User: The target is the Acb2/Tad1 hairpin domain-containing protein from Tegunavirus.

Target sequence: MIEDIKGYKPHTDQKIETVNRIKSLEVELDKLFTEIETELVNEWSIIHAMDESPEADAAFDDNSERYRQVATAKERLKEASMWACRAVFRPTESY

Starting nanobody, numbered sequentially along the chain: QVQLVESGGGLVQAGGSLTLSCVASGRTDGLTIMGWFRQAPGKEREFVAAISMYSDIINYADSVKGRFTISRDDAKNTVYLQMNSLKPEETAVYYCAASFGGKRRSRRYYQYYWGQGTQVTVSS

Predicted starting complex, target first:
Amino acid sequence: MIEDIKGYKPHTDQKIETVNRIKSLEVELDKLFTEIETELVNEWSIIHAMDESPEADAAFDDNSERYRQVATAKERLKEASMWACRAVFRPTESY
Amino acid sequence: QVQLVESGGGLVQAGGSLTLSCVASGRTDGLTIMGWFRQAPGKEREFVAAISMYSDIINYADSVKGRFTISRDDAKNTVYLQMNSLKPEETAVYYCAASFGGKRRSRRYYQYYWGQGTQVTVSS
């Protein structure tokens, strides 16, 4: 009887496990970025209820730049996950 | 460069419903957050609802949660406010607001825009 090799995993199973880990971490990090985005939307609501003033204008500029930054972070996270998964599987393989 | 036009206001009895629309025109590809504010006579402008144009993140004022729903239709560049179970104290001019980010000479800039408002009157 041929014995199974201890500790060996087929390459396909290991690739699937790696992709699942990448996607799980992407979800968790996207959740944290979404918490930041939610706070910025809440802050936007407060700023636009204020009377016009130099302070409100400065708060708006700051909120807007920070919103752009978190939106960029979410896009870059999607791109990083996509490329990492592609590196695990060839482009024509499904994941 | 963005214009906001509200519609859908009117007279409604208490407990009734209205749907407001805000159509954005012009350079809409830089819009980030859109929302609704209201101002009753003699009162300060107050926040009602906001929606992210990047995602489905939504914020409501506590006074309207569960009764109002904000949504968007990207194909029409339109944001909606569905108002149910309206109360007389919600009589106000409702304004659409939007934030915009763009570039000029490689520098980022940010603007916000207001619509002209639409009157909502809730009778007892």

All structures and outcomes here come from computational prediction, not measurement.

Does I33->L/Y110->P/Y112->L give the nanobody better affinity than it starts with?

Reply: No, predicted affinity is far poorer. In CDR3, Y110 rests against target F60, S64 and E65 and hydrogen-bonds to E65 and R68, whereas proline makes no stable contact. Both leucines keep their predecessors' partners, so Y110->P is the likeliest cause, though it is not isolated.

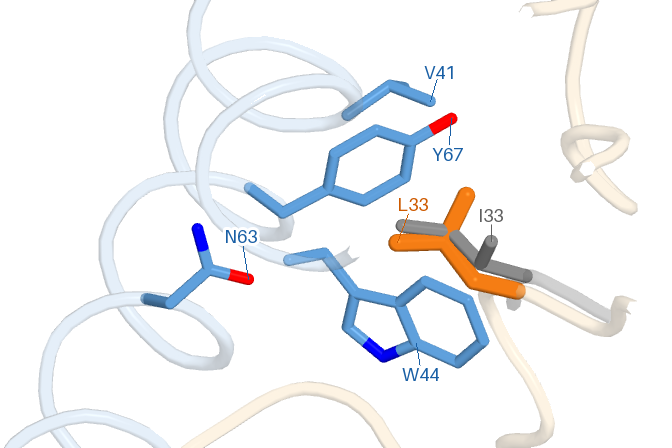
I33->L is shown near target V41, W44 and Y67, with the old side chain gray, the new one orange and target residues blue. These views use one predicted model apiece and draw its polar contacts as dashes; the discussion ignores those that don't recur across predictions.

User: How does I57->V/S99->R/Q111->R/Y112->R rank against the starting baseline?

Reply: Above it in predicted binding, so it becomes the baseline. In CDR3, R99 keeps serine's packing against target W44 and F60, reaches S64 and Y67, and hydrogen-bonds to N63 instead of W44. Binder R112 still lies against target H48 and F60, adding a salt bridge to D57 and a hydrogen bond to the A56 backbone. Arginine's long stem and charged tip plausibly suit both sites, though neither mutation is tested alone. Binder V57 loses target T34, and position 111 stays peripheral.

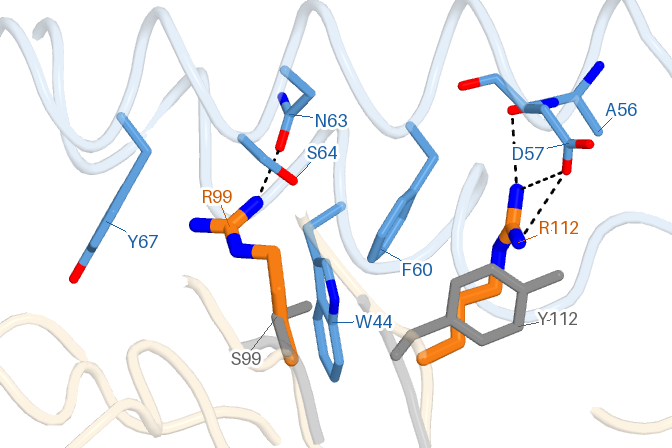
S99->R/Y112->R is shown with target W44, D57, F60 and N63.

User: Does S52->Y/R99->Y/Y113->L lose or gain affinity?

Reply: It loses a great deal of predicted affinity. In CDR2, Y52 replaces hydrogen bonds to target E37 and Y67 with packing. Binder Y99 no longer reaches target N63, S64 or Y67, and binder L113 loses a backbone hydrogen bond to target H48. New contacts apparently fail to offset these losses.

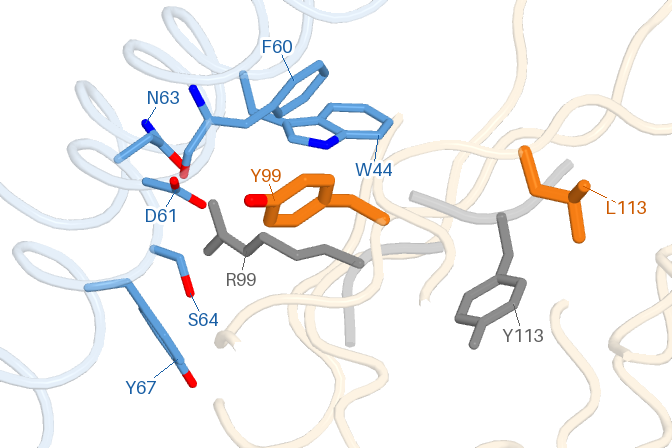
R99->Y/Y113->L is shown with target W44, F60, N63 and Y67.

User: In which direction does A98->I shift affinity?

Reply: Downward, in the prediction. This CDR3 alanine only grazes target H48, and isoleucine merely brushes W44 and H48. Elsewhere, binder N59 trades its hydrogen bond to target N42 for contacts with T38 and V41, suggesting that the added bulk alters how the nanobody sits.

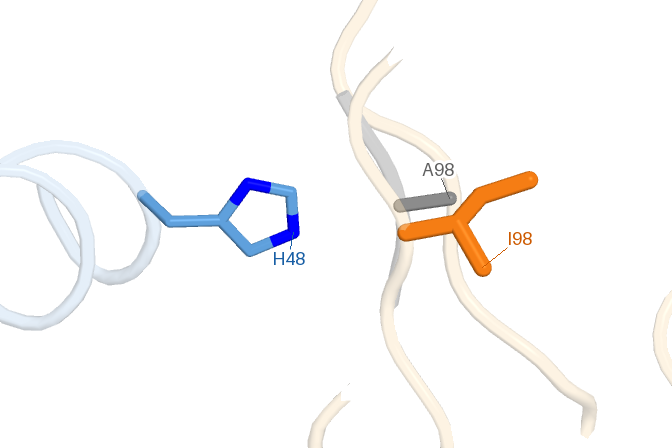
A98->I is shown beside target H48.

User: Would I33->Y/V57->W/Y113->T compromise the hold on the target?

Reply: Yes, the modelled hold is far weaker. In CDR1, Y33 gains hydrogen bonds to target E37 and Y67 but leaves W44. Binder W57 loses target V41, and binder T113 loses the backbone bond to target H48. The nanobody shifts and its S52 loses its hydrogen bonds, perhaps because the larger rings crowd the site.

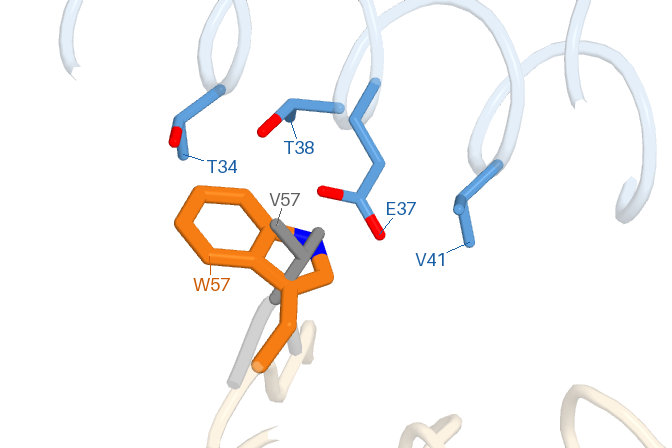
V57->W is shown with target E37, T38 and V41.

User: Does R108->L give better affinity than the baseline has?

Reply: No, predicted affinity is about equal, so the baseline keeps R108. This CDR3 arginine lies against target R68, putting positive charges close together. Leucine keeps the packing without the charge, so the repulsion seems to cost little.

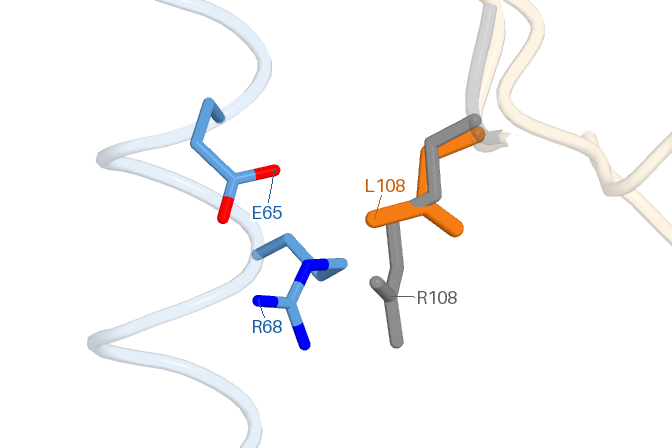
R108->L is shown with target E65 and R68.

User: Where does A50->R rank against the baseline?

Reply: Below it in predicted binding. In CDR2, A50 sits against target W44. Arginine keeps that contact and adds hydrogen bonds to target N42, S45 and the V41 backbone. However, binder V57 loses target T38 and V41, and binder N59 loses target N42, so the long side chain seems to displace its neighbours.

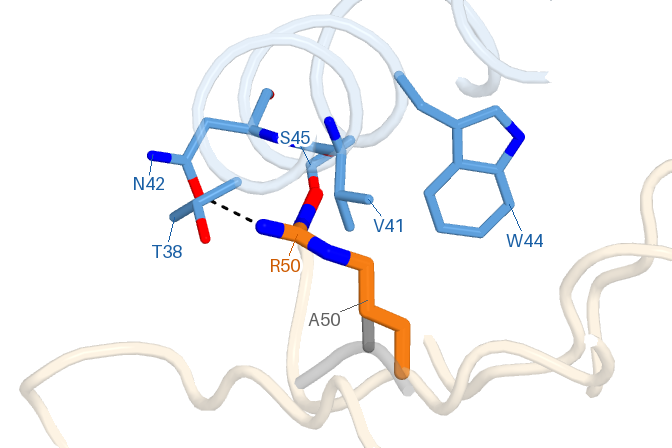
A50->R is shown with target V41, N42, W44 and S45.

User: Is affinity lost or gained with I33->T/G35->I/S55->T/R108->D?

Reply: Much is lost, by prediction. This design cannot be placed reliably on the target, so its contacts are unknown. In the baseline, I33 lies against target W44 and Y67, and binder S55 hydrogen-bonds to target E37. Binder G35 skims target W44, where isoleucine may not fit, but any of the mutations could contribute.

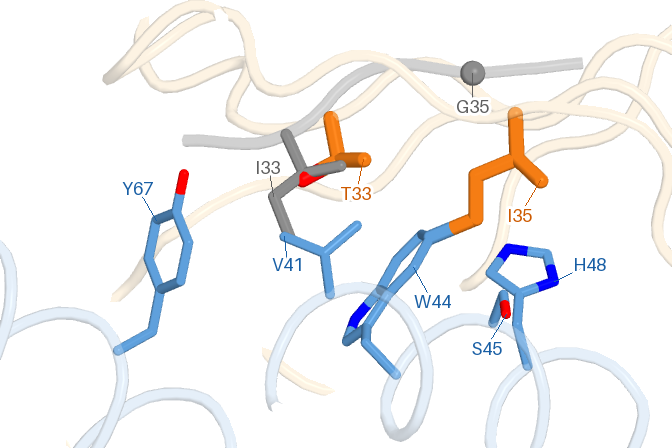
I33->T/G35->I is shown with target V41, W44 and Y67.

User: Predict which way N59->L moves affinity.

Reply: Upward: predicted affinity rises, and this design becomes the baseline. The CDR2 asparagine hydrogen-bonds to target N42, while leucine nestles against V41 and N42. Nonpolar contact on this helix appears to be worth more than the bond, even though binder V57 gives up target V41.

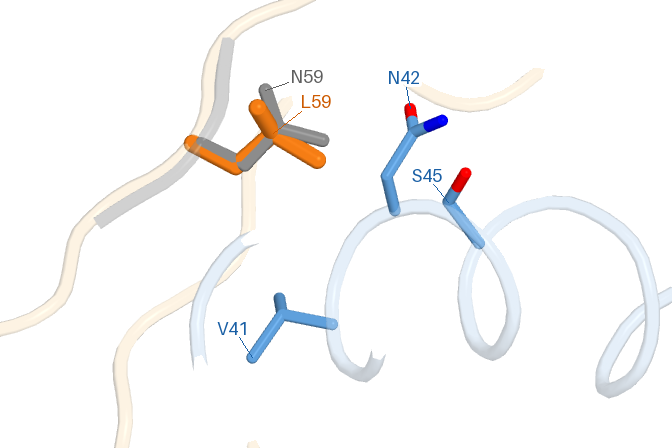
N59->L is shown with target V41, N42 and S45.

User: Is G35->A likely to weaken the hold?

Reply: Yes, the predicted hold weakens greatly. This CDR1 glycine scarcely meets target W44. Alanine presses on the ring, but binder A50 loses its own contact there, and framework F37 loses target A49. Glycine probably leaves room that the tryptophan needs.

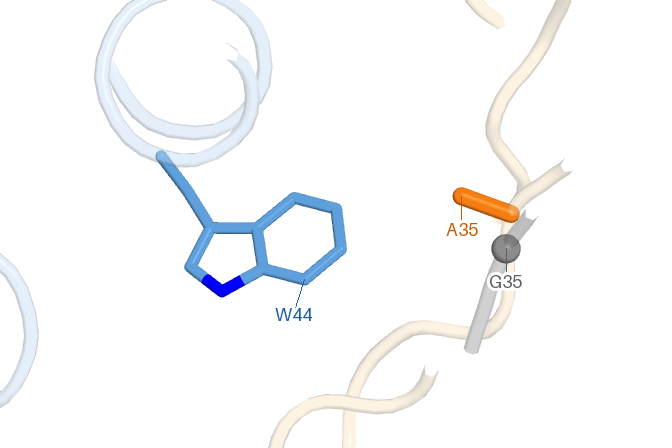
G35->A is shown beside target W44.

User: Does T32->D/K103->P/R108->G improve on the baseline's affinity?

Reply: No, computed affinity is about equal, and the baseline stands. In CDR1, D32 leans on target Y67 as threonine does, while binder position 103 has no lasting contact either way. Binder G108 sheds both packing and repulsion with target R68, which fits a minor role for that position.

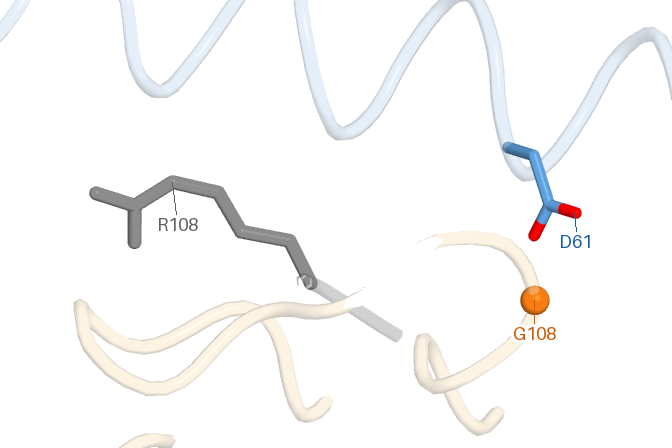
R108->G is shown near target D61, with the old binder laid onto the new pose.

User: How should R111->L be ranked against the baseline?

Reply: Level in predicted binding, so it is not carried forward. Either side chain at this CDR3 position only brushes target F60, which probably explains why removing the charge matters so little.

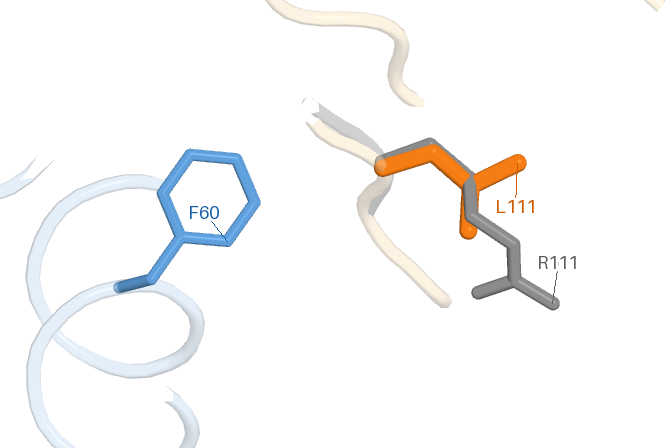
R111->L is shown beside target F60.

User: Does G35->S gain affinity or lose it?

Reply: It is predicted to lose heavily. Serine bears on target W44 where glycine hardly reaches it, and binder A50 and A97 both lose that ring. As with alanine, even a small side chain seems to obstruct the tryptophan's seat.

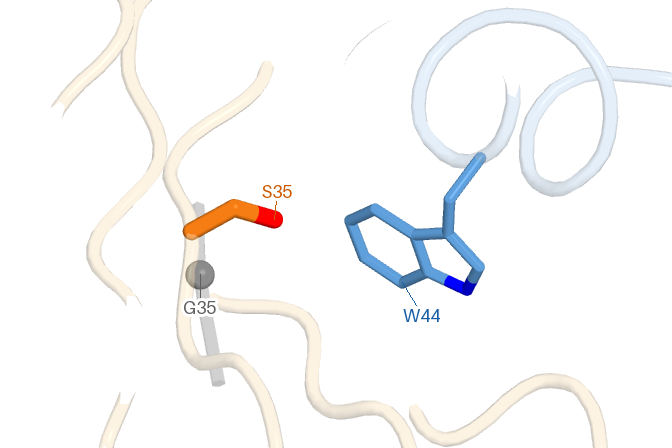
G35->S is shown beside target W44.

User: Which way does S55->Q/L59->D/R112->S/Y113->K shift affinity?

Reply: Steeply downward, as modelled. Binder S112 loses the salt bridge to target D57 and the packing against H48 and F60, while binder K113 drops the backbone bond to target H48. In CDR2, D59 gives up target V41, and binder Q55 switches from target E37 to K74. The cost may be spread across both loops.

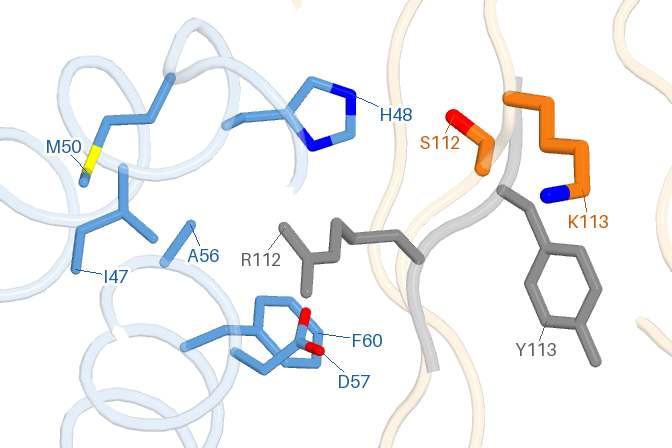
R112->S/Y113->K is shown with target H48, D57 and F60.

User: Would T32->D/I33->V/S52->A loosen the hold?

Reply: Unlikely: the hold is predicted to tighten, making this the baseline. Binder V33 keeps target W44 and Y67 and adds V41, while binder D32 stays against target Y67. Binder A52 gives up hydrogen bonds to target E37 and Y67, so these appear dispensable here. Smaller side chains may let the surfaces fit better, but no mutation can be credited alone.

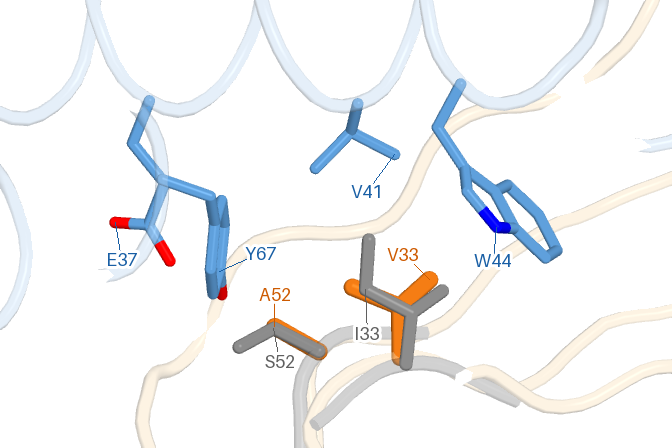
I33->V/S52->A is shown with target E37, V41, W44 and Y67.

User: Does D32->S/A50->D/V57->I/A98->L give better affinity than the baseline has?

Reply: No, expected affinity is far poorer. No dependable binding arrangement emerges, so contacts cannot explain it. Binder A50 normally rests on target W44, where a buried charge could be costly, and leucine adds bulk at binder position 98, where isoleucine alone is unfavorable.

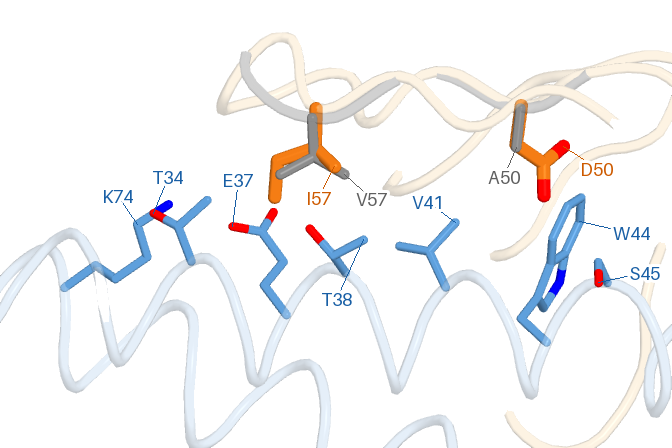
V57->I/A50->D is shown near target E37, T38, V41 and W44, with the variant laid onto the earlier design's pose.

User: How does S55->A/L59->Y/R99->Y rank against the baseline?

Reply: Far below it in predicted binding. Its placement is too uncertain to assign contacts. Alanine cannot make binder S55's hydrogen bond to target E37, and tyrosines may fit poorly where binder L59 meets target V41 and binder R99 reaches target N63 and S64.

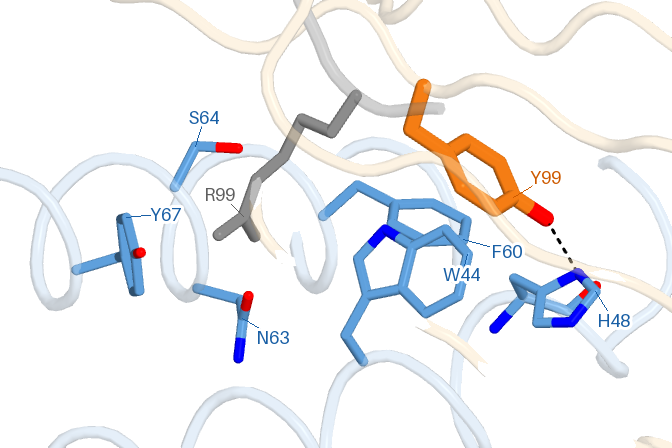
R99->Y is shown with target W44, F60, N63, S64 and Y67.

User: Which design is best overall, and what does this target want from a binder?

Reply: The best carries T32->D/I33->V/S52->A/I57->V/N59->L/S99->R/Q111->R/Y112->R. Its predicted binding is far better than the starting nanobody's, and its interface is modelled with confidence.

Its sequence: QVQLVESGGGLVQAGGSLTLSCVASGRTDGLDVMGWFRQAPGKEREFVAAIAMYSDVILYADSVKGRFTISRDDAKNTVYLQMNSLKPEETAVYYCAARFGGKRRSRRYYRRYWGQGTQVTVSS

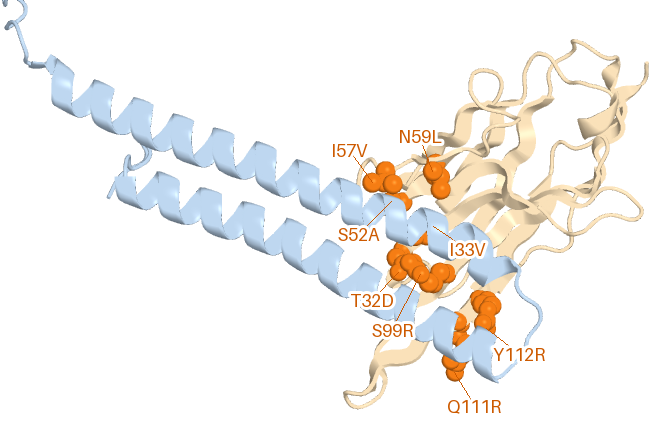
The whole complex is shown with the target pale blue, the binder pale orange and side chains that differ from the start as orange spheres.

The predictions favor a binder that makes room for W44 on the target's helical face. That means glycine at binder position 35, with compact V33, A50 and A97 around the ring. Framework F37, F47 and W114 together cover target W44, S45, H48 and A49. In CDR2, nonpolar V57 and L59 suit the target stretch from E37 to N42, while binder S55 hydrogen-bonds to target E37.

In CDR3, the favored designs combine packing with polar bonds, although the evidence comes from grouped mutations. Binder R99 spans target W44, F60 and Y67 and bonds to N63 and S64. Binder Y110 covers target F60 and bonds to E65, binder R112 pairs with target D57, and the backbone of binder Y113 holds target H48. Binder positions 108 and 111 appear tolerant.

The predictions disfavor even small side chains at binder position 35, arginine at 50 and added bulk at 98. Designs that replace the binder's R99, Y110 or R112 alongside other mutations also fare poorly. Around target W44, leaving space appears to matter more than adding contacts.